Target, a PadR family transcriptional regulator from Micrococcales: MLPLVVLQLIQQEESYGYELVERLTALDLEVSTGLVYPVLNRLERDSLVTTFSRSSPSGPPRKYFALTDAGEIALAVARHQWEQTATAVSEAIELERQ

Starting binder, an 81-residue minibinder: SDSEKLRNYYKDAEKQFIKIVIKYEALGKNVLKEAKKDLTKVFKKLRKKHLKDVKSKDSKVYKKANKIEKIFLDALKVYLN

The predicted pose of the binder on its target:
């Protein structure tokens, strides 16, 4: 679940690790750095994300994450699996019969 | 309306399901039984929060809540194997 949410956030906008923690908190998912960084490291080791450094005008360089082609495929597979659950619930709600 | 209450229940239940899966996937193996217990407890709280005024008016809402809860409880196997 957390890898799915992380991949989706990176697809929407490339991010550095602490920014992803903040974006998860904004989704009300309150996930610690201790859970997020191991996920990012695993995604990088599995070649689902790649990294690059981006300098800032007044601060240290930041390590950004971007999806690879394999990462896009993995995200699409994981979203499809989630959508099966979401479809089942939607059908249960829309069947307002006796 | 009762349909709006059920939709709010569903939205909250989905968020809580995501939180529970994240919690238990971080804890490792053989967590499914505890995750089901925790999620069942959460669903009882969500019924009180969103559906407390419905029970005397429309039993269809509770039947749909039962279906939603069963779907999410069964879905834990997909993520917490």
């Amino acid at each position: 679940m957390l890898p799915l949410v992380v991949l989706q956030l990176i697809q929407q906008e490339e991010s550095y690790g602490y920014e992803l923690v903040e974006r998860l908190t904004a989704l009300d998912l309150e996930v610690s750095t201790g859970l997020v960084y191991p996920v990012l490291n695993r995604l990088e080791r599995d070649s689902l994300v790649t990294t690059f450094s981006r300098s800032s005008p007044s601060g240290p360089p930041r390590k950004y994450f971007a999806l690879t082609d394999a990462g896009e495929i993995a995200l699409a597979v994981a979203r499809h699996q989630w959508e099966q659950t979401a479809t089942a619930v939607s059908e249960a709600i829309e069947l307002e019969r006796q | 309306s009762d349909s709006e209450k059920l939709r709010n229940y569903y939205k909250d239940a989905e968020k809580q399901f995501i939180k529970i899966v994240i919690k238990y996937e971080a804890l490792g193996k053989n967590v499914l039984k505890e995750a089901k217990k925790d999620l069942t407890k959460v669903f009882k709280k969500l019924r009180k929060k969103h559906l407390k005024d419905v029970k005397s008016k429309d039993s269809k809402v509770y039947k749909k809540a039962n279906k939603i809860e069963k779907i999410f409880l069964d879905a834990l196997k997909v993520y917490l194997n």

All structures and effects on binding below were predicted rather than measured, and are best read as informed guesses.

## Variant 1

The binder replacements Glu25→Ile/Ile71→Tyr made the modelled interaction much weaker than that of the starting design, which remained the baseline. Glu25, in helix 1, had rested against target Met1 and hydrogen-bonded to the backbone of Met1 and Leu2. Ile71, in helix 3, had lain against target Ala88 and Val89. The variant could not be placed reliably on the target. An isoleucine side chain cannot form hydrogen bonds and tyrosine is bulky, so either change may have contributed.

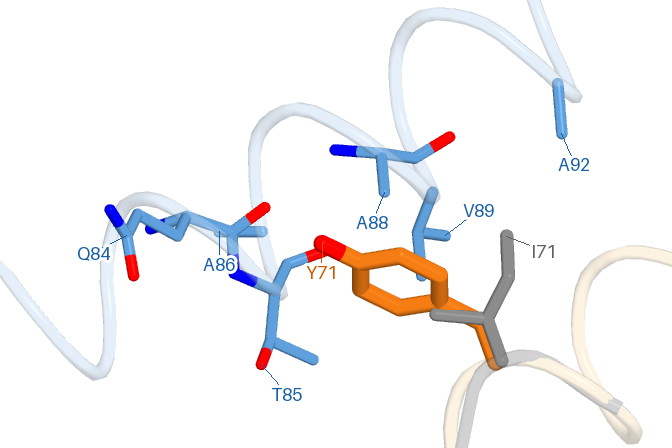
Ile71→Tyr is overlaid on the earlier pose, with the old side chain gray, the new one orange and target residues, including Ala88 and Val89, blue. These views use one predicted model apiece and draw its polar contacts as dashes; some don't hold up in repeat predictions, and the text doesn't count them.

## Variant 2

Glu4→Lys/Glu14→Tyr came out far behind in the prediction. In helix 1, Glu4 had made no lasting target contact, whereas Glu14 had leaned on target Trp82. No dependable binding mode emerged. A large ring may fit poorly beside Trp82, although the charge reversal at position 4 was not tested separately.

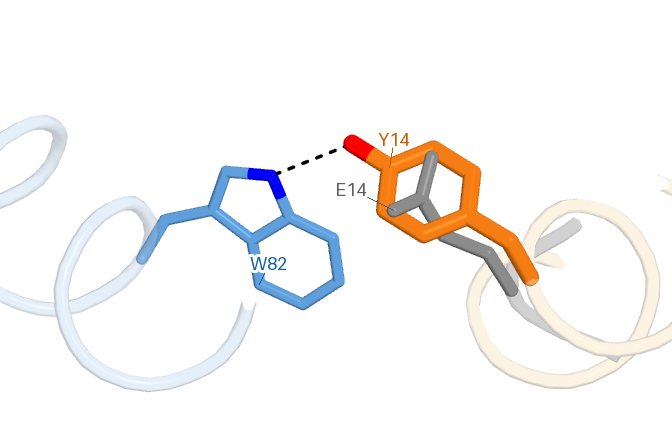
Glu14→Tyr is shown beside target Trp82.

## Variant 3

Glu14→Phe/Lys67→Val was far inferior by the score. Glu14 had touched target Trp82 and Lys67, in helix 3, target Ala92, but the new complex was too uncertain to interpret. The result again suggested that an aromatic ring did not suit position 14, though shortening Lys67 could also have mattered.

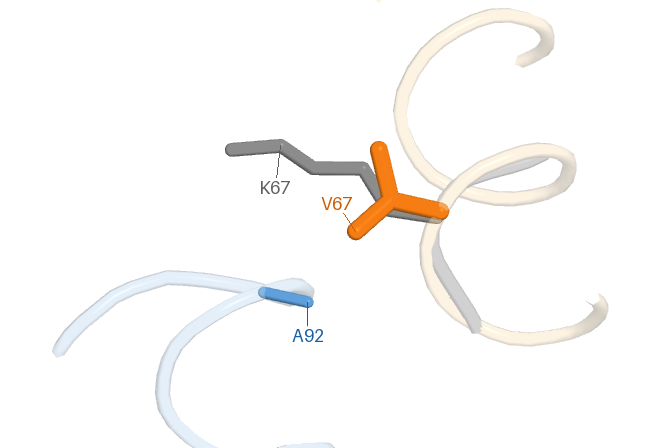
Lys67→Val is shown with target Ala92.

## Variant 4

With Leu76→Ala/Val78→Asn, both in helix 3, the modelled interaction got stronger, and this variant became the baseline. Position 76 had no persistent target contact before or after. Asn78 kept the contact that valine had made with target Gln81, plausibly offering a better polar match to its amide. Elsewhere, binder Leu6 gained contact with target Ile93 and binder Phe17 with target Met1, while binder Lys64 stopped packing against target Glu96. Neither replacement could be credited alone.

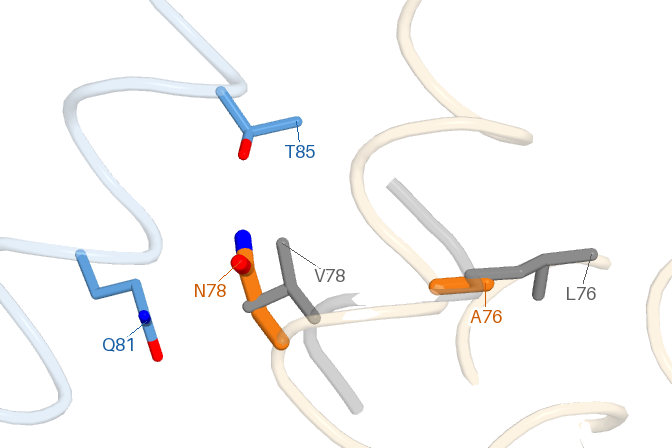
Val78→Asn and Leu76→Ala appear with target Gln81 and Thr85.

## Variant 5

Phe17→His/Glu25→Arg fell far behind the new baseline in the prediction. Phe17, in helix 1, had lain against target Met1 and Trp82, and Glu25 had hydrogen-bonded to the start of the target chain. The variant had no well-defined placement. Histidine is less hydrophobic than phenylalanine, and arginine cannot accept hydrogen bonds as a carboxylate does, so both sites may have suffered.

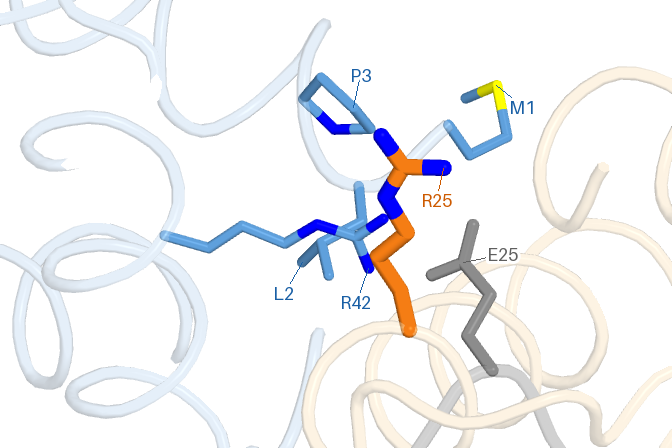
Glu25→Arg is shown with target Met1, Leu2, Pro3 and Arg42.

## Variant 6

Glu14→Ala/Lys67→Arg weakened the modelled interaction. Ala14 lost the contact with target Trp82, and Arg67 only grazed target Ala92, against which lysine had packed. Alanine was probably too short to reach the tryptophan ring, although either loss could account for the decline.

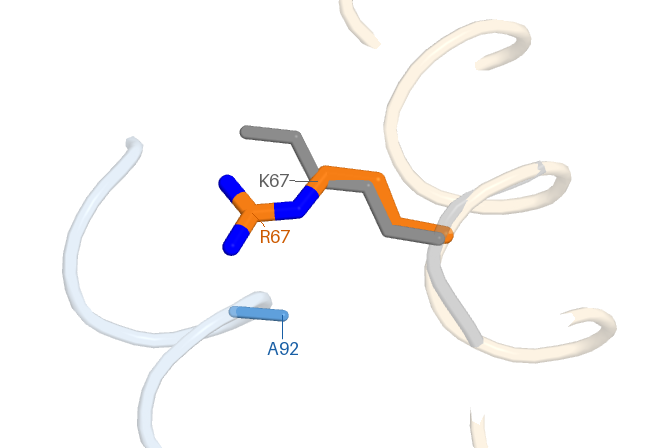
Lys67→Arg is shown near target Ala92.

## Variant 7

By the score, Leu6→Ile/Glu25→Ile was far inferior. Leu6, in helix 1, had contacted target Ile93, and Glu25 the backbone of target Met1 and Leu2. As in the earlier variant containing Ile25, no reliable complex was obtained. Loss of the glutamate's hydrogen bonds was a likely shared cause, though the altered branching at position 6 could not be excluded.

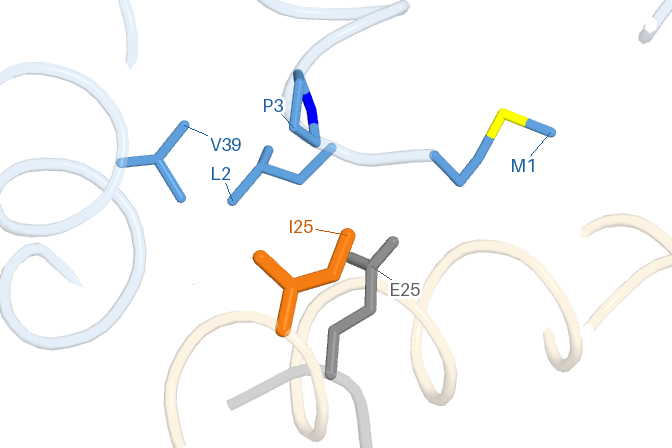
Glu25→Ile appears with target Met1, Leu2, Pro3 and Val39.

## Variant 8

Glu14→Val/Ile68→Val came out ahead in the prediction, and both replacements were carried forward. Val14 stayed against target Trp82, where a compact nonpolar side chain may offer more reach than alanine without the bulk of a ring. In helix 3, Val68 retained contact with target Val89 but no longer reached Ile93. Binder Phe17 also lost contact with target Met1, and binder Lys64 lost its hydrogen bond to the backbone of target Ile93. The contacts alone therefore did not explain the gain.

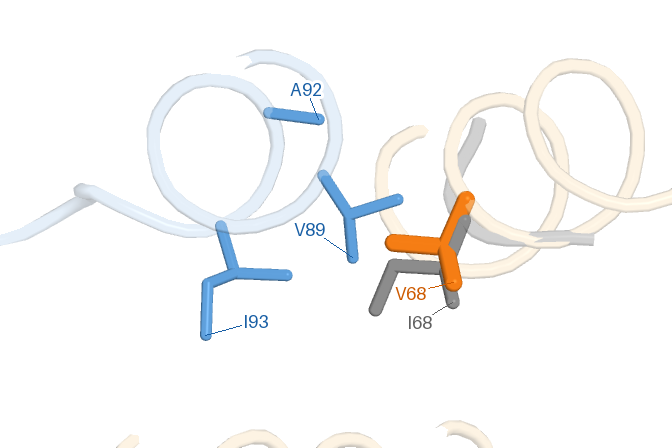
Ile68→Val is shown with target Val89, Ala92 and Ile93.

## Variant 9

After Ile18→Leu/Lys64→Tyr, the modelled interaction was much weaker. In helix 1, Ile18 had touched target Met1 and Trp82, whereas leucine touched Met1 and Leu29. Position 64, in helix 3, shifted from target Ile93 to Leu95, and binder Lys19 gained contact with target Leu29. The new contacts with target loops may have been poor substitutes for those with the helix bearing Trp82 and Ile93.

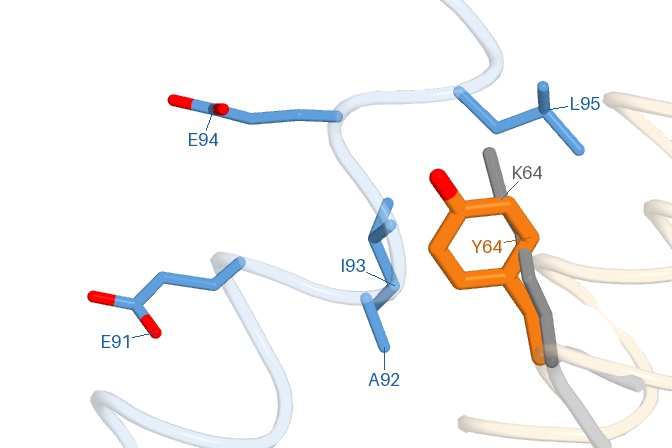
Lys64→Tyr is shown alongside target residues Glu91 through Leu95.

## Variant 10

Ser3→Pro/Glu25→Asp was inferior to the baseline by the score. Position 3, early in helix 1, made no sustained target contact in either form. Asp25 lost the glutamate's packing against target Met1 and its hydrogen bonds to the backbone of Met1 and Leu2. Since the charge was preserved, side-chain length appeared to matter, although proline might also have affected the helix.

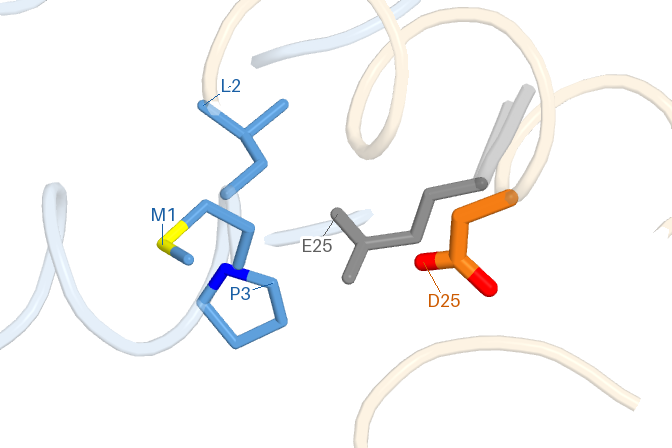
Glu25→Asp appears with target Met1, Leu2 and Pro3.

## Variant 11

The prediction put Ile18→Gly/Lys19→Arg far behind. Gly18 lost contact with target Trp82 and scarcely reached Met1. Lys19, in helix 1, had formed a salt bridge with target Asp28; arginine instead hydrogen-bonded to that residue's backbone and paired with target Glu30. Binder Phe17 regained target Met1, while binder Ala75 lost target Thr85. Glycine probably left a gap in the hydrophobic interface and may have loosened the helix.

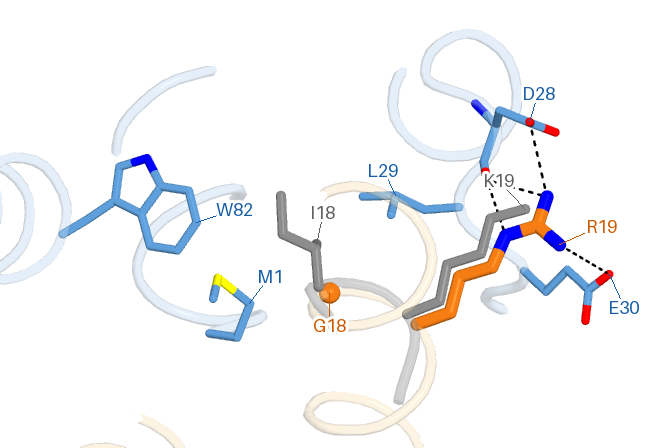
Lys19→Arg and Ile18→Gly are shown with target Met1, Asp28, Leu29, Glu30 and Trp82.

## Variant 12

Lys15→Glu/Phe72→Asn greatly weakened the modelled interaction. Lys15, in helix 1, had hydrogen-bonded to the backbone of target Leu27, and Phe72, in helix 3, had covered target Thr85 and Val89. The variant's position on the target was unresolved. Removing a hydrogen-bond donor and exchanging a large hydrophobic ring for a small amide were both plausible causes.

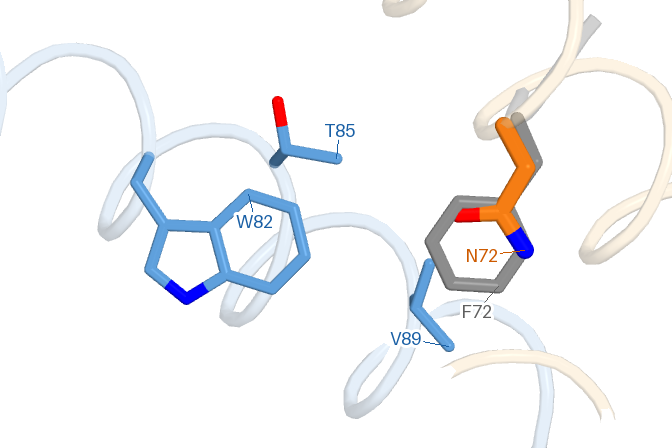
Phe72→Asn is shown with target Trp82, Thr85 and Val89.

## Variant 13

Tyr10→Glu/Glu69→Leu proved superior by the score and became the baseline. In helix 1, Glu10 lay against target Val89 and Ile93, as tyrosine had. Position 69, in helix 3, had no regular target contact with either side chain. These contacts did not account for the improvement; an indirect effect through the binder's own helices was possible but untested.

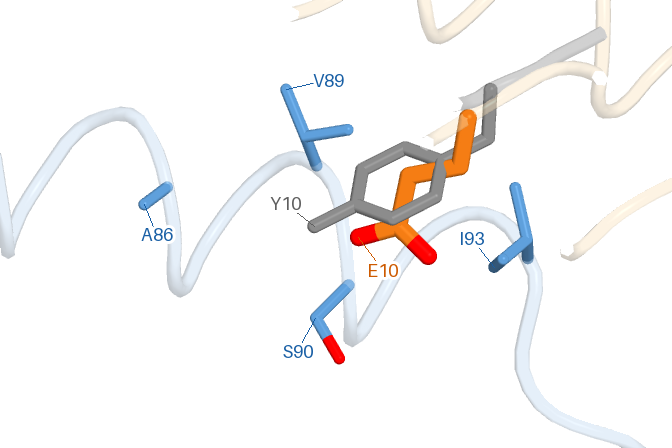
Tyr10→Glu appears with target Ala86, Val89, Ser90 and Ile93.

## Variant 14

Ile71→Phe/Tyr79→Phe, both in helix 3, came out far behind in the prediction. Phe71 kept the contacts with target Ala88 and Val89 and added Ala92, while Phe79 remained against target Met1. No lost contact explained the drop. The ring at position 71 may have fitted less well against the target helix, or the hydroxyl of Tyr79 may have mattered.

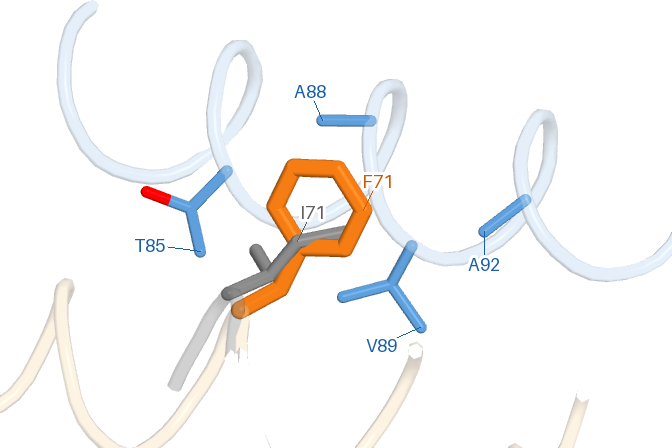
Ile71→Phe is shown with target Thr85, Ala88, Val89 and Ala92.

## Variant 15

The modelled interaction got weaker with Glu10→Met/Glu25→Asp. Met10 preserved the contacts with target Val89 and Ile93, but Asp25 again failed to engage target Met1 and Leu2. A similar decline alongside a different second replacement supported the inference that aspartate was too short here.

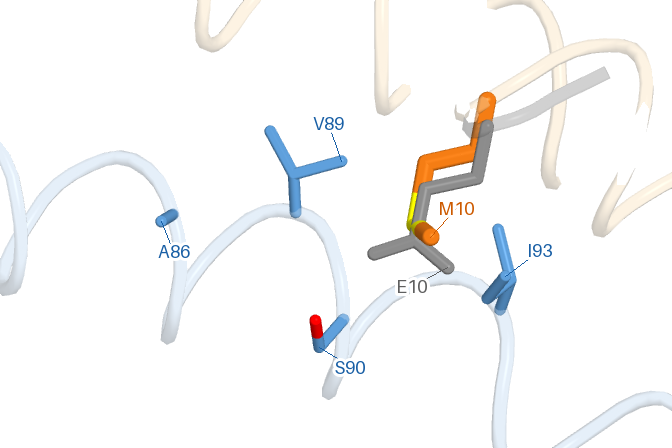
Glu10→Met is shown with target Ala86, Val89, Ser90 and Ile93.

## Variant 16

Lys19→Arg/Ile22→Glu was far inferior by the score. Lys19 had made a salt bridge and a backbone hydrogen bond with target Asp28. Ile22, one turn further along helix 1, had nestled among target Met1, Leu2 and Leu29. No trustworthy arrangement was found for the variant. Burying a carboxylate in that nonpolar patch was probably costly, although arginine at position 19 was never tested alone.

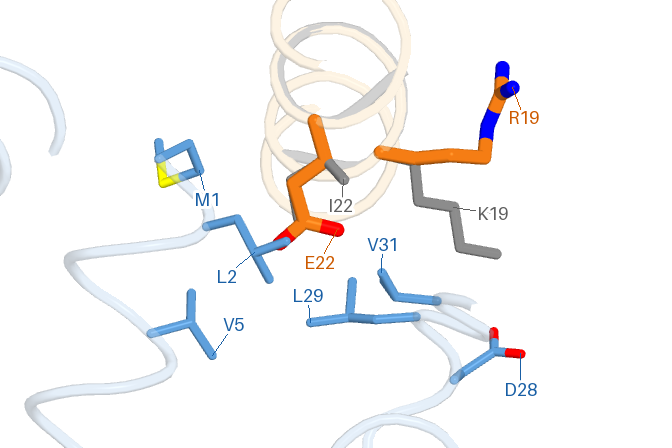
Ile22→Glu and Lys19→Arg are overlaid on the earlier pose near target Met1, Leu2, Asp28 and Leu29.

## Variant 17

In the prediction, Glu10→His/Phe72→Ser finished far behind. Glu10 had contacted target Val89 and Ile93, and Phe72 target Trp82, Thr85 and Val89, but the new contacts could not be assigned with confidence. Position 10 had kept its contacts as tyrosine, glutamate and methionine, making loss of the Phe72 ring the likelier cause.

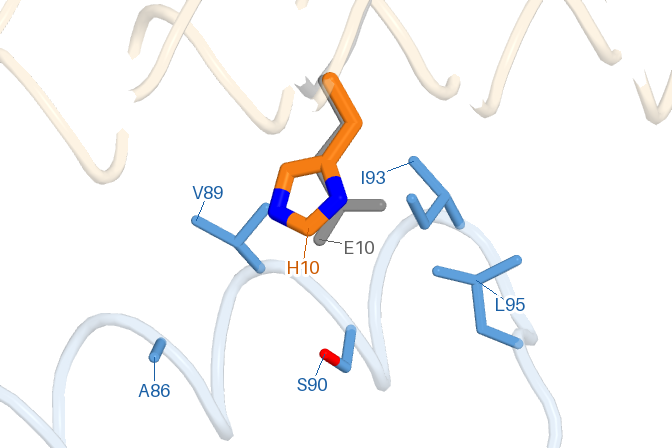
Glu10→His appears with target residues including Val89, Ser90 and Ile93.

## Variant 18

Ile18→Tyr/Val68→Ile gave a much weaker modelled interaction. Ile18 had sat among target Met1, Leu29 and Trp82, and Val68 against target Val89. The variant settled into no clear binding mode. Because earlier baselines had accommodated Ile68, crowding by Tyr18 seemed the more probable explanation.

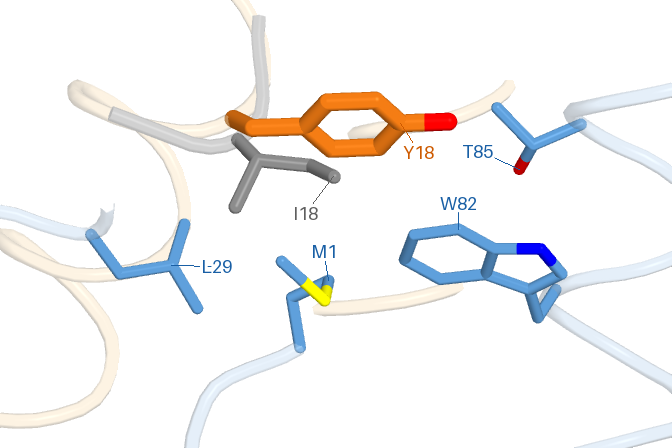
Ile18→Tyr is shown with target Met1, Leu29 and Trp82.

## Variant 19

Ile71→Lys/Phe72→Asp was far inferior to the baseline by the score. Together, the original side chains had covered target Trp82, Thr85, Ala88 and Val89. The variant could not be positioned reliably, presumably because charged groups were a poor match for this largely nonpolar helical face.

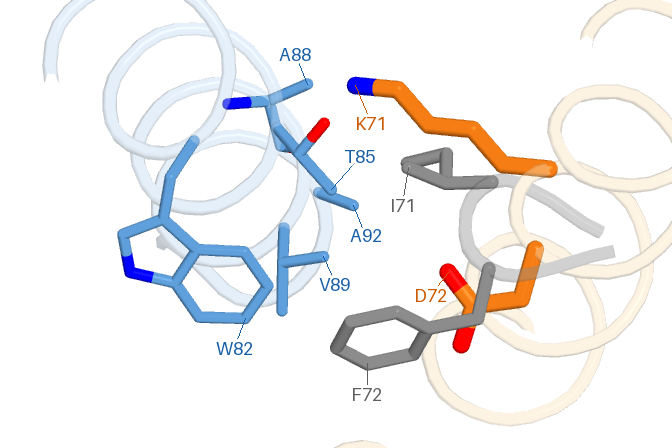
Phe72→Asp and Ile71→Lys are overlaid on the earlier pose with target Trp82, Thr85, Ala88, Val89 and Ala92.

## Final design and target preferences

Variant 13 was the best overall and came out far ahead of the starting design in the prediction, with a confidently modelled interface. It carried Tyr10→Glu/Glu14→Val/Ile68→Val/Glu69→Leu/Leu76→Ala/Val78→Asn.

Final sequence: SDSEKLRNYEKDAVKQFIKIVIKYEALGKNVLKEAKKDLTKVFKKLRKKHLKDVKSKDSKVYKKANKVLKIFLDAAKNYLN

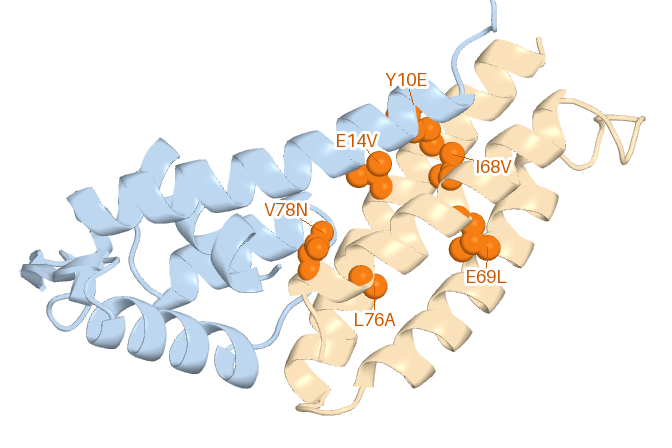
The final complex is shown with the target pale blue, the binder pale orange and the side chains that differ from the start as orange spheres.

The predictions favored a hydrophobic face on binder helices 1 and 3, edged by polar contacts. Because replacements came in pairs, preferences at single positions remained inferences. On helix 1, Val14, Phe17, Ile18, Val21 and Ile22 covered target Met1, Leu2, Leu29 and Trp82. Binder Glu25 supplied a carboxylate long enough to reach the target's N-terminal backbone, while binder Lys15 and Lys19 paired with target Asp28. On helix 3, Val68, Ile71 and Phe72 met the target helix around Thr85, Ala88 and Val89. At the margins, binder Leu6, Glu10 and Lys64 touched target Ile93, binder Asn78 met target Gln81, and binder Tyr79 met target Met1.

The favored binder thus had a compact branched side chain at position 14, isoleucine at 18, 22 and 71, phenylalanine at 17 and 72, and glutamate at 25. The predictions argued against aromatic rings at 14, 18 or 71, trimming 14 to alanine or 18 to glycine, polar or charged side chains at 17, 22, 71 or 72, and a shorter, nonpolar or positive residue at 25.